Designing a minibinder against PcsB

A binder to a protein surface has to displace water from nonpolar side chains while leaving the polar groups among them with suitable partners. The site considered here, a stretch of loops, strands and helix on the peptidase C51 domain of the Streptococcus pneumoniae peptidoglycan hydrolase PcsB, posed both problems at once.

The target sequence was: SAAAPVRAKVRPTYSTNASSYPIGECTWGVKTLAPWAGDYWGNGAQWATSAAAAGFRTGSTPQVGAIACWNDGGYGHVAVVTAVESTTRIQVSESNYAGNRTIGNHRGWFNPTTTSEGFVTYIY

The starting design, a helical minibinder of 66 residues, was: NPQEKLQEFSTKQLQLFFYAIARYNRTEDKEETLKKADEEAKKTLKDEKEIKRFKKILEAYIDYLQ

The two are predicted to dock like this:
């Protein structure tokens, strides 16, 4: 058999069940934007582990369309990457950032590695 | 730069865009991806100029991925 790109081997599950996550929460926002995310991946902090268990690639390098997953030791946070300049300068679309429960680009450009949201991992 | 144009997209356009990108990443079939994206955009966006612009940006991004 021939080796295939890691991304090409993972078959995302397309589900429209965004209600598996509470409306306005960061997980709901990402599930809405990225329907390939699993329906029952838990709190934001758990998503990288849940995605890896489901066979998705995870890593430290942002890509447009990837899910950024922050683990702060608590509930964590997730967002969809919409722009990348470097590992320390990205834009995202997200909900429940700083109390804003609408989906949007609430931060502009920012450094994802130094936020109070904790350690960042990307799901591809 | 298609990334800059993504920052101008509405939530509906982003939903359509990322759904299409997931399909492309799974299938690597540009023509099928664009056909399905057109069908979904017509249901959601309604404005022919908006749909054409959306598809042009999506196609440019898929070409960038290749």
């Amino acid at each position: 058999s021939a080796a295939a790109p890691v991304r090409a081997k993972v078959r995302p599950t397309y589900s429209t069940n965004a209600s598996s996550y509470p409306i306005g929460e960061c997980t709901w926002g990402v599930k809405t934007l990225a329907p390939w995310a699993g329906d029952y991946w838990g709190n934001g902090a758990q998503w990288a582990t849940s995605a890896a268990a489901a066979g998705f690639r995870t890593g430290s390098t942002p890509q447009v369309g990837a899910i950024a997953c922050w683990n702060d030791g608590g509930y964590g946070h997730v967002a969809v990457v919409t722009a990348v300049e470097s590992t320390t300068r990205i834009q995202v679309s997200e909900s429940n950032y700083a109390g804003n429960r609408t989906i949007g680009n609430h931060r502009g450009w920012f450094n994802p590695t130094t936020t109070s949201e904790g350690f960042v991992t990307y799901i591809y | 730069n298609p990334q800059e144009k993504l920052q101008e997209f509405s939530t509906k356009q982003l939903q359509l865009f990322f759904y299409a990108i997931a399909r492309y990443n799974r299938t690597e079939d540009k023509e099928e991806t664009l056909k399905k994206a057109d069908e979904e955009a017509k249901k959601t966006l309604k404005d022919e100029k908006e749909i054409k612009r959306f598809k042009k940006i999506l196609e440019a991004y898929i070409d960038y991925l290749q």

Nothing was measured at the bench, and all structures and effects on binding were computed predictions. Each mutant carried one or more swaps in the binder and was compared with the current lead, the best design up to that point.

The first mutant carried E28→W in a binder loop. The starting design had no reliable placement on the target, so the glutamate had no assignable partners. The mutant ranked about level with it and was not kept. The tryptophan only grazed target R7, probably burying too little of its ring to matter.

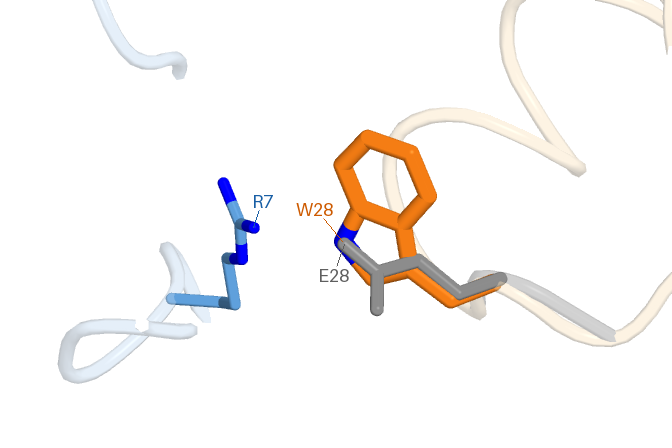
Binder swap E28→W is shown near target R7, with the old binder laid onto the new pose, the old side chain gray, the new one orange and target residues blue. Dashes in these pictures mark polar contacts in a single prediction; the text goes by what most predictions agree on, which may be fewer bonds.

Q7→I replaced a helix 1 glutamine, likewise without assignable partners, with a branched hydrocarbon. This mutant scored below the starting design. Its placement also remained uncertain, so contacts could not explain the decline.

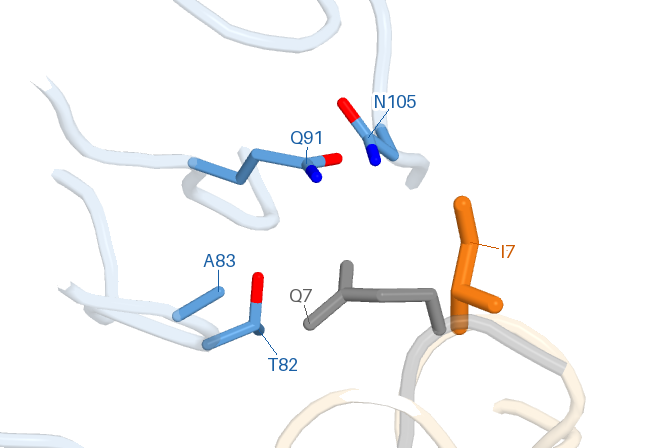
Binder swap Q7→I is shown with target T82, A83, Q91 and N105.

Q15→R put a long, positively charged side chain on helix 2, in place of another glutamine with undefined contacts. The result was a better predicted binder, which became the current lead. The complex now had a well-defined arrangement, with the arginine lying against target Y14, T16, T32 and L33. Arginine offers a nonpolar stem and a hydrogen-bonding tip, which plausibly suited this mixed patch.

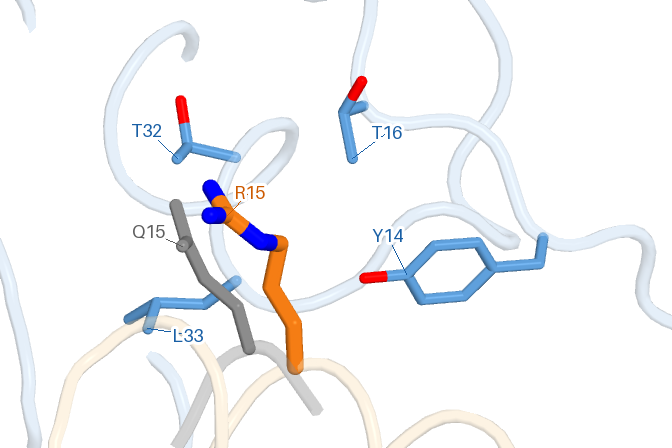
Binder swap Q15→R is shown with target Y14, T16, T32 and L33.

Q3→L altered a helix 1 glutamine that rested against target V64 and A83 and hydrogen-bonded to the backbone of target V84. The mutant ranked far lower than the current lead and could no longer be placed reliably. Leucine cannot make that hydrogen bond, although its forked shape may have mattered as much as the missing amide.

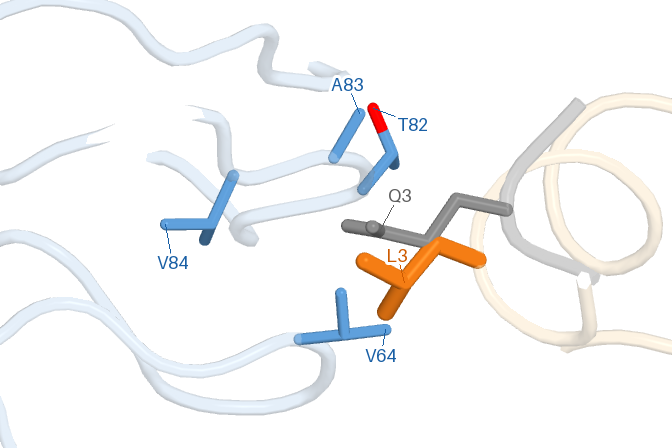
Binder swap Q3→L is shown with target V64, T82, A83 and V84.

F18→Y added a hydroxyl to a helix 2 ring that sat against target L33, G65, V80 and T82. This small addition gave a far poorer predicted binder, with no dependable arrangement on the target. A buried hydroxyl needs a partner to replace the water it loses, and this largely nonpolar patch probably lacked either a well-placed partner or the room.

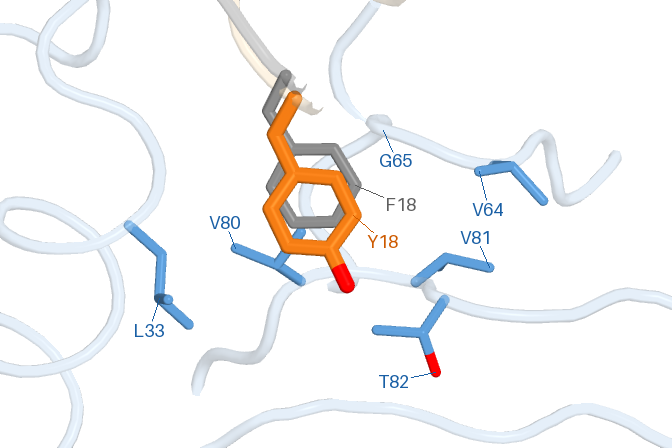
Binder swap F18→Y is shown among target L33, G65, V80 and T82.

L14→Y/R15→M/Y19→Q changed three residues of helix 2. The leucine had touched target L33, the arginine its patch around target T32, and the tyrosine target P12, Y14 and P35. The mutant scored far below the current lead, and its position became uncertain. Losing the arginine was a plausible cause, but the three effects could not be separated.

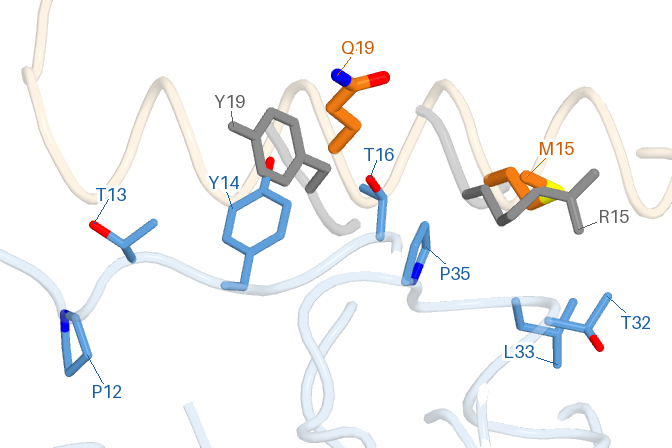
Binder swaps R15→M/Y19→Q are shown with target P12, Y14, T16, T32, L33 and P35.

Q3→F/A22→H introduced two rings, replacing the glutamine bonded to target V84 and a helix 2 alanine that touched target W36. The ranking was essentially unchanged, and the current lead stayed. The phenylalanine still met target V64 and A83, suggesting that position 3 could do without its hydrogen bond in some settings. The histidine reached target W36 and F56, but binder R26 lost its contacts with target F56 and the Y124 backbone, so gains and losses may have cancelled.

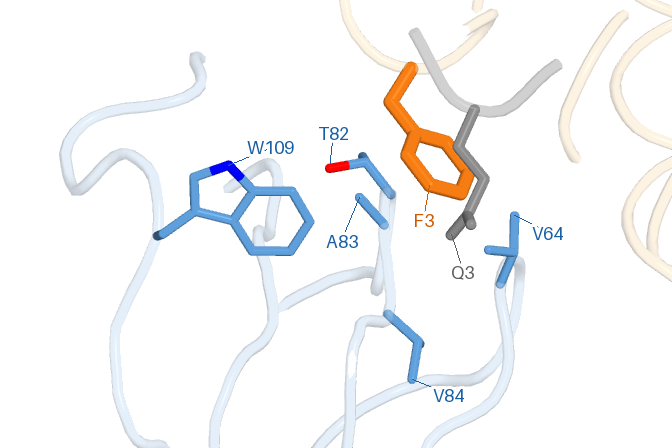
Binder swap Q3→F is shown with target V64, A83, V84 and W109.

In Q7→H/Y19→Q/K36→V, the outgoing glutamine had hydrogen-bonded to target T82 and N105, and the tyrosine had lain against target P12, Y14 and P35. The lysine, on helix 3, had no lasting target contact. This combination ranked lower and gave no trustworthy placement. Disturbing the glutamine's hydrogen bonds or removing the tyrosine ring could each have contributed.

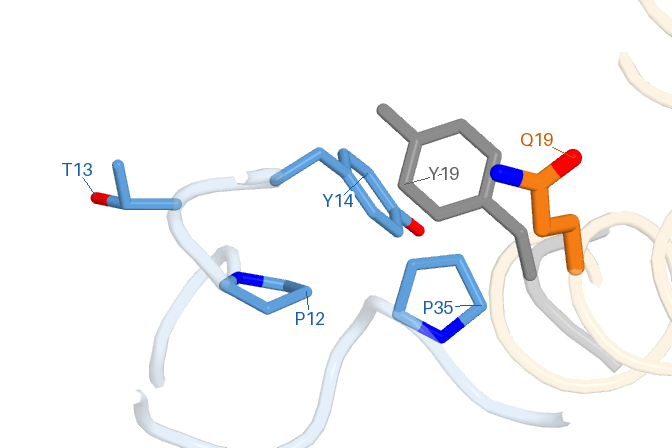
Binder swap Y19→Q is shown with target P12, T13, Y14 and P35.

L16→F/Y19→N/T44→M replaced the same tyrosine, along with a helix 2 leucine that brushed target Y14 and a helix 3 threonine with no regular target partner. It was a poorer predicted binder, again without a settled position. Prolines and aromatic rings make good neighbours for tyrosine, and a short amide probably covered them less well, though that swap was not tested alone.

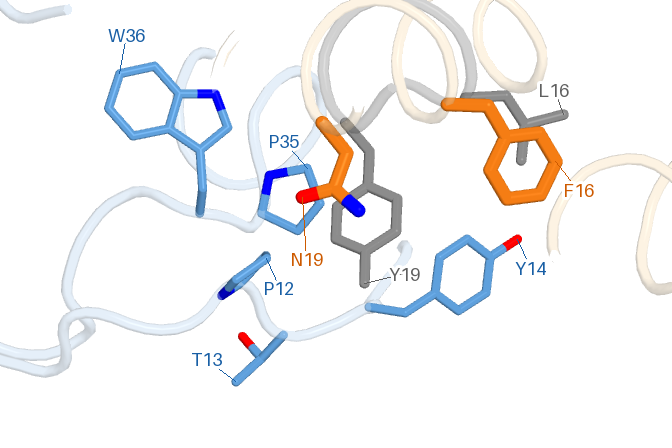
Binder swaps L16→F/Y19→N are shown with target P12, Y14, P35 and W36.

T44→F changed only that unengaged threonine. The mutant scored about the same as the current lead and was set aside. The phenylalanine found no steady partner either, but the binder shifted, gaining contacts with target Q91 and R11 while binder Y19 left target Y14 and binder R26 left target F56 and Y124. A residue outside the interface could evidently rearrange it without net benefit.

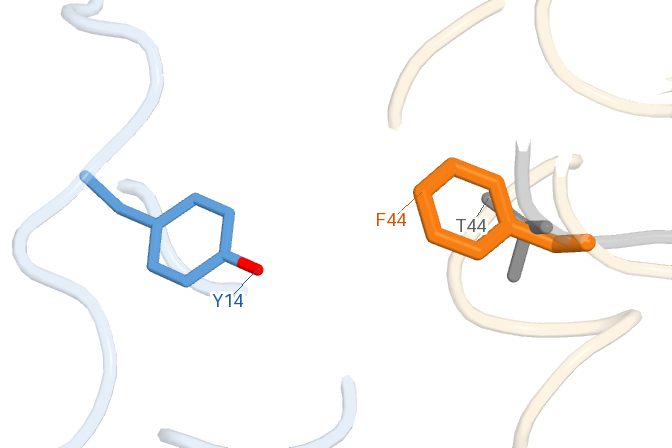
Binder swap T44→F is shown with target Y14.

R15→V/Y19→M put nonpolar side chains in place of the arginine beside target T32 and the tyrosine beside target P12, both of which also touched target Y14. The mutant probably ranked lower, though this was uncertain. The valine reached only target L33 and P35, and the methionine only target Y14. Contacts elsewhere were both gained and lost, but thinner coverage of this patch was a reasonable explanation.

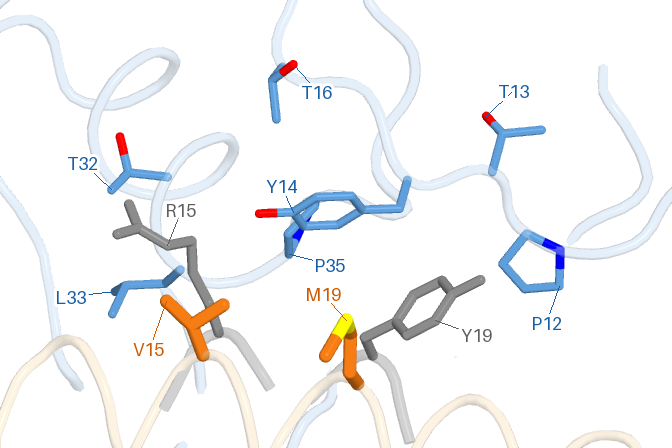
Binder swaps R15→V/Y19→M are shown with target P12, Y14, T16, T32, L33 and P35.

F17→V/R23→M, both on helix 2, removed a ring that skimmed target V64 and an arginine that lay close to target R11. This mutant scored above the current lead and replaced it. The valine made no lasting contact, the methionine settled against target P12, and binder E40 met target Y14. Relief of repulsion between the two arginines was a likely contributor, although neither swap was isolated.

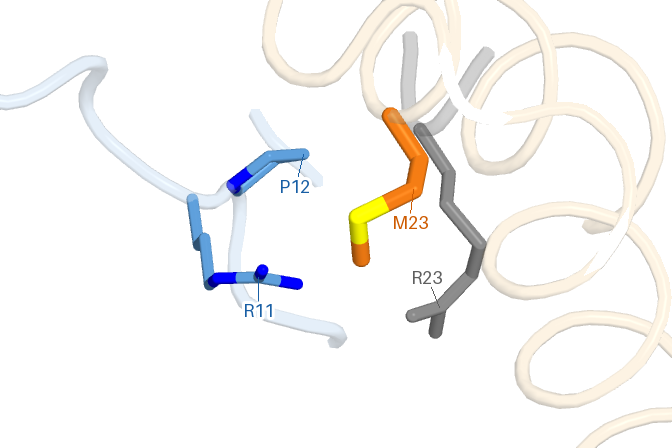
Binder swap R23→M is shown with target R11 and P12.

V17→F/A22→H/Y61→L reversed the swap at the unengaged position 17, enlarged the alanine touching target P12 and W36, and replaced a helix 4 tyrosine that grazed target V64. The mutant ranked far higher, and all three swaps were carried forward. The histidine lay against target W36 and F56 and hydrogen-bonded to the Y124 backbone. Neither of the other new residues held a steady target contact, but binder L14 and F18 gained contact with target L33, and binder L65 with target V64, while binder Y19 and M23 drew away from target P12.

A ring that can also hydrogen-bond seemed well suited to position 22. Yet A22→H had brought no gain alongside Q3→F, so the improvement could be credited only to the combination in this background.

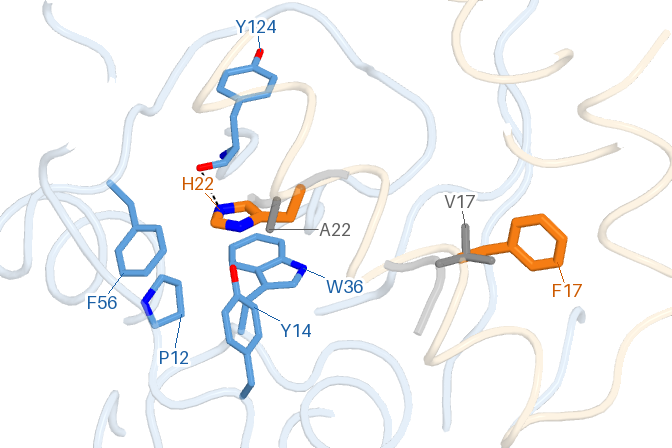
Binder swaps V17→F/A22→H are shown with target P12, Y14, W36, F56 and Y124.

T11→L/F18→L/D29→E changed a helix 2 threonine in slight contact with target T32, L33 and I103, the phenylalanine on target L33, G65 and V80, and a loop aspartate with no stable target partner. It scored below the current lead. Binder L11 made fuller contact, binder E4 and Q7 gained hydrogen bonds, and the new glutamate stayed unengaged. However, binder L18 did not reach target G65, and binder H22 lost target F56 and Y124. Leucine may have filled the phenylalanine's place too poorly to keep helix 2 seated as before.

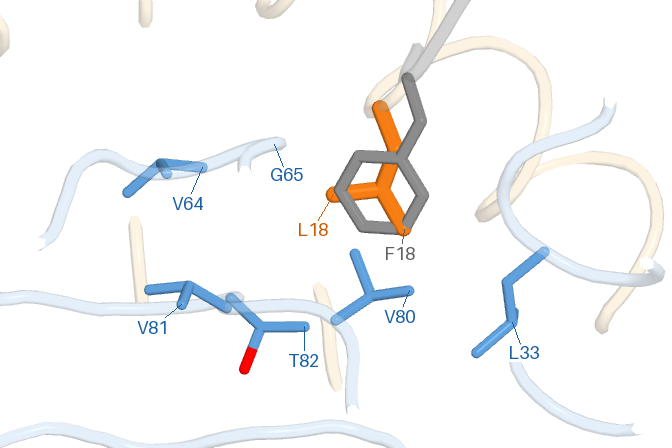
Binder swap F18→L is shown among target L33, V64, G65 and V80.

I21→L/N25→S altered a helix 2 isoleucine resting on target V64 and an asparagine at the fringe of target R57, Q63 and V64. The mutant ranked neither clearly higher nor lower and was not adopted. The leucine only brushed target V64, and the serine stayed peripheral. New hydrogen bonds from binder R15 to the target backbone at Y14, T16 and K31 perhaps offset the looser fit.

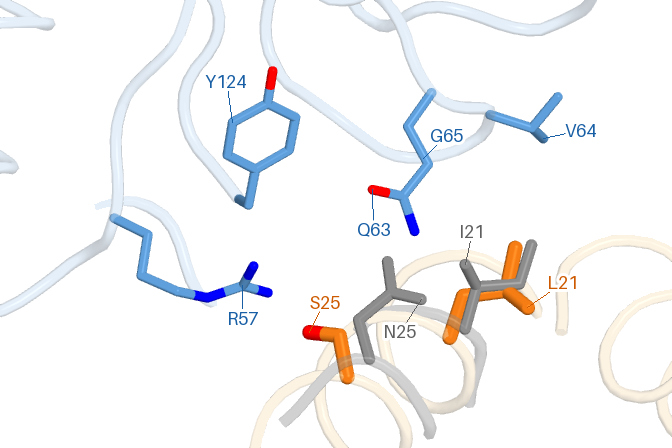
Binder swaps I21→L/N25→S are shown with target R57, Q63, V64 and Y124.

R15→E/H22→S/T27→V replaced the arginine, now hydrogen-bonded to the backbone of target T32, the histidine bonded to target Y124, and a helix 2 threonine that skimmed target R7. A far poorer predicted binder resulted, with no reliable placement. Glutamate cannot normally donate hydrogen bonds as arginine does, and serine is too small to cover two aromatic rings, so either swap could have been costly.

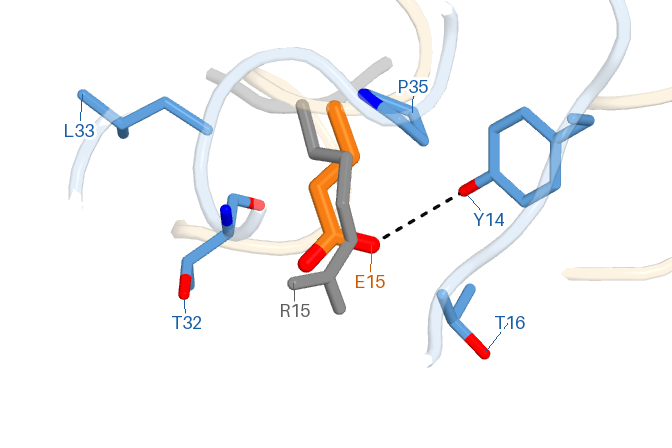
Binder swap R15→E is shown with target Y14, T16, T32, L33 and P35.

R15→F changed the arginine alone, which touched target T16, L33 and P35 besides bonding to T32. The mutant scored far below the current lead. The phenylalanine kept those three neighbours but lacked the hydrogen bond, and binder H22 lost its bond to target Y124. New bonds from binder Q7 to target T82 and N105 did not compensate. Nonpolar contact alone was apparently insufficient at position 15.

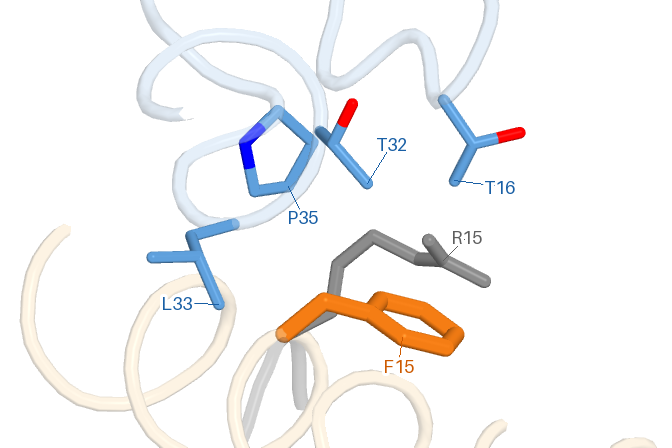
Binder swap R15→F is shown with target T16, T32, L33 and P35.

I21→V/R26→E shortened the isoleucine on target V64 and reversed the charge of a helix 2 arginine that touched target V10 and hydrogen-bonded to its backbone. The mutant ranked on a par with the current lead, which was retained. The glutamate kept contact with target V10 and formed salt bridges with target R7 and R57, while the valine only grazed target V64 and G65. Binder H22 lost its hydrogen bond and binder L65 left target V64. These losses, and the cost of drawing charges out of water, may have balanced the gains.

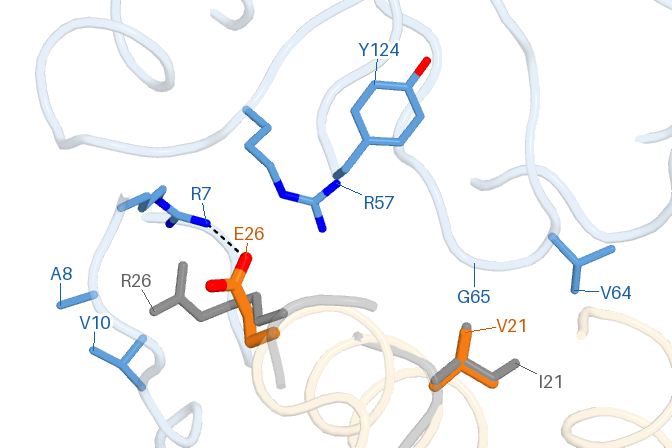
Binder swaps I21→V/R26→E are shown with target R7, V10, R57, V64, G65 and Y124.

The best design overall was the one produced by V17→F/A22→H/Y61→L. With position 17 restored, it differed from the start by Q15→R/A22→H/R23→M/Y61→L. It ranked far higher than the starting design, and its interface was predicted with confidence.

Its sequence was: NPQEKLQEFSTKQLRLFFYAIHMYNRTEDKEETLKKADEEAKKTLKDEKEIKRFKKILEALIDYLQ

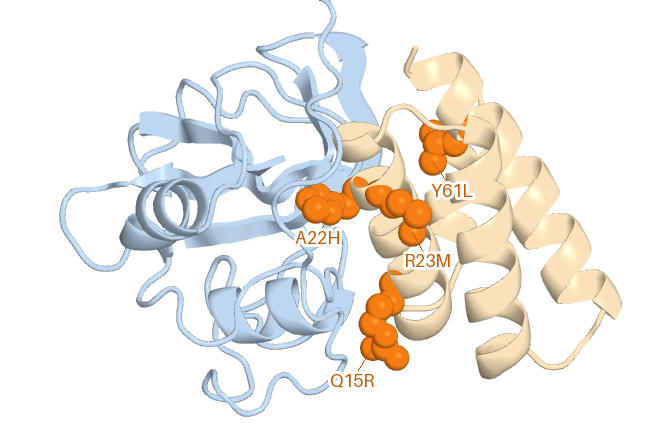
The final complex is shown with the target pale blue, the binder pale orange and the side chains that differ from the start as orange spheres.

The predictions favored an interface carried mainly by binder helix 2. The firmest preferences were arginine at position 15, combining side-chain contact with a hydrogen bond to the target backbone, and phenylalanine at 18, against target L33, G65 and V80. Combined swaps also supported tyrosine at 19 beside target Y14, histidine at 22 beside target W36 and F56, and an uncharged residue at 23. Around this core, nonpolar binder L6, L14, I21 and L65 covered target T82, L33 and V64, while binder Q3 and R26 bonded to the target backbone, though each was replaceable in one combination.

The predictions disfavored leucine at binder position 3, isoleucine at 7, a nonpolar or acidic residue at 15, an added hydroxyl or probably a smaller side chain at 18, and combinations that removed the ring at 19. Extra contacts at the margins, even salt bridges, brought no predicted gain when the central ones loosened.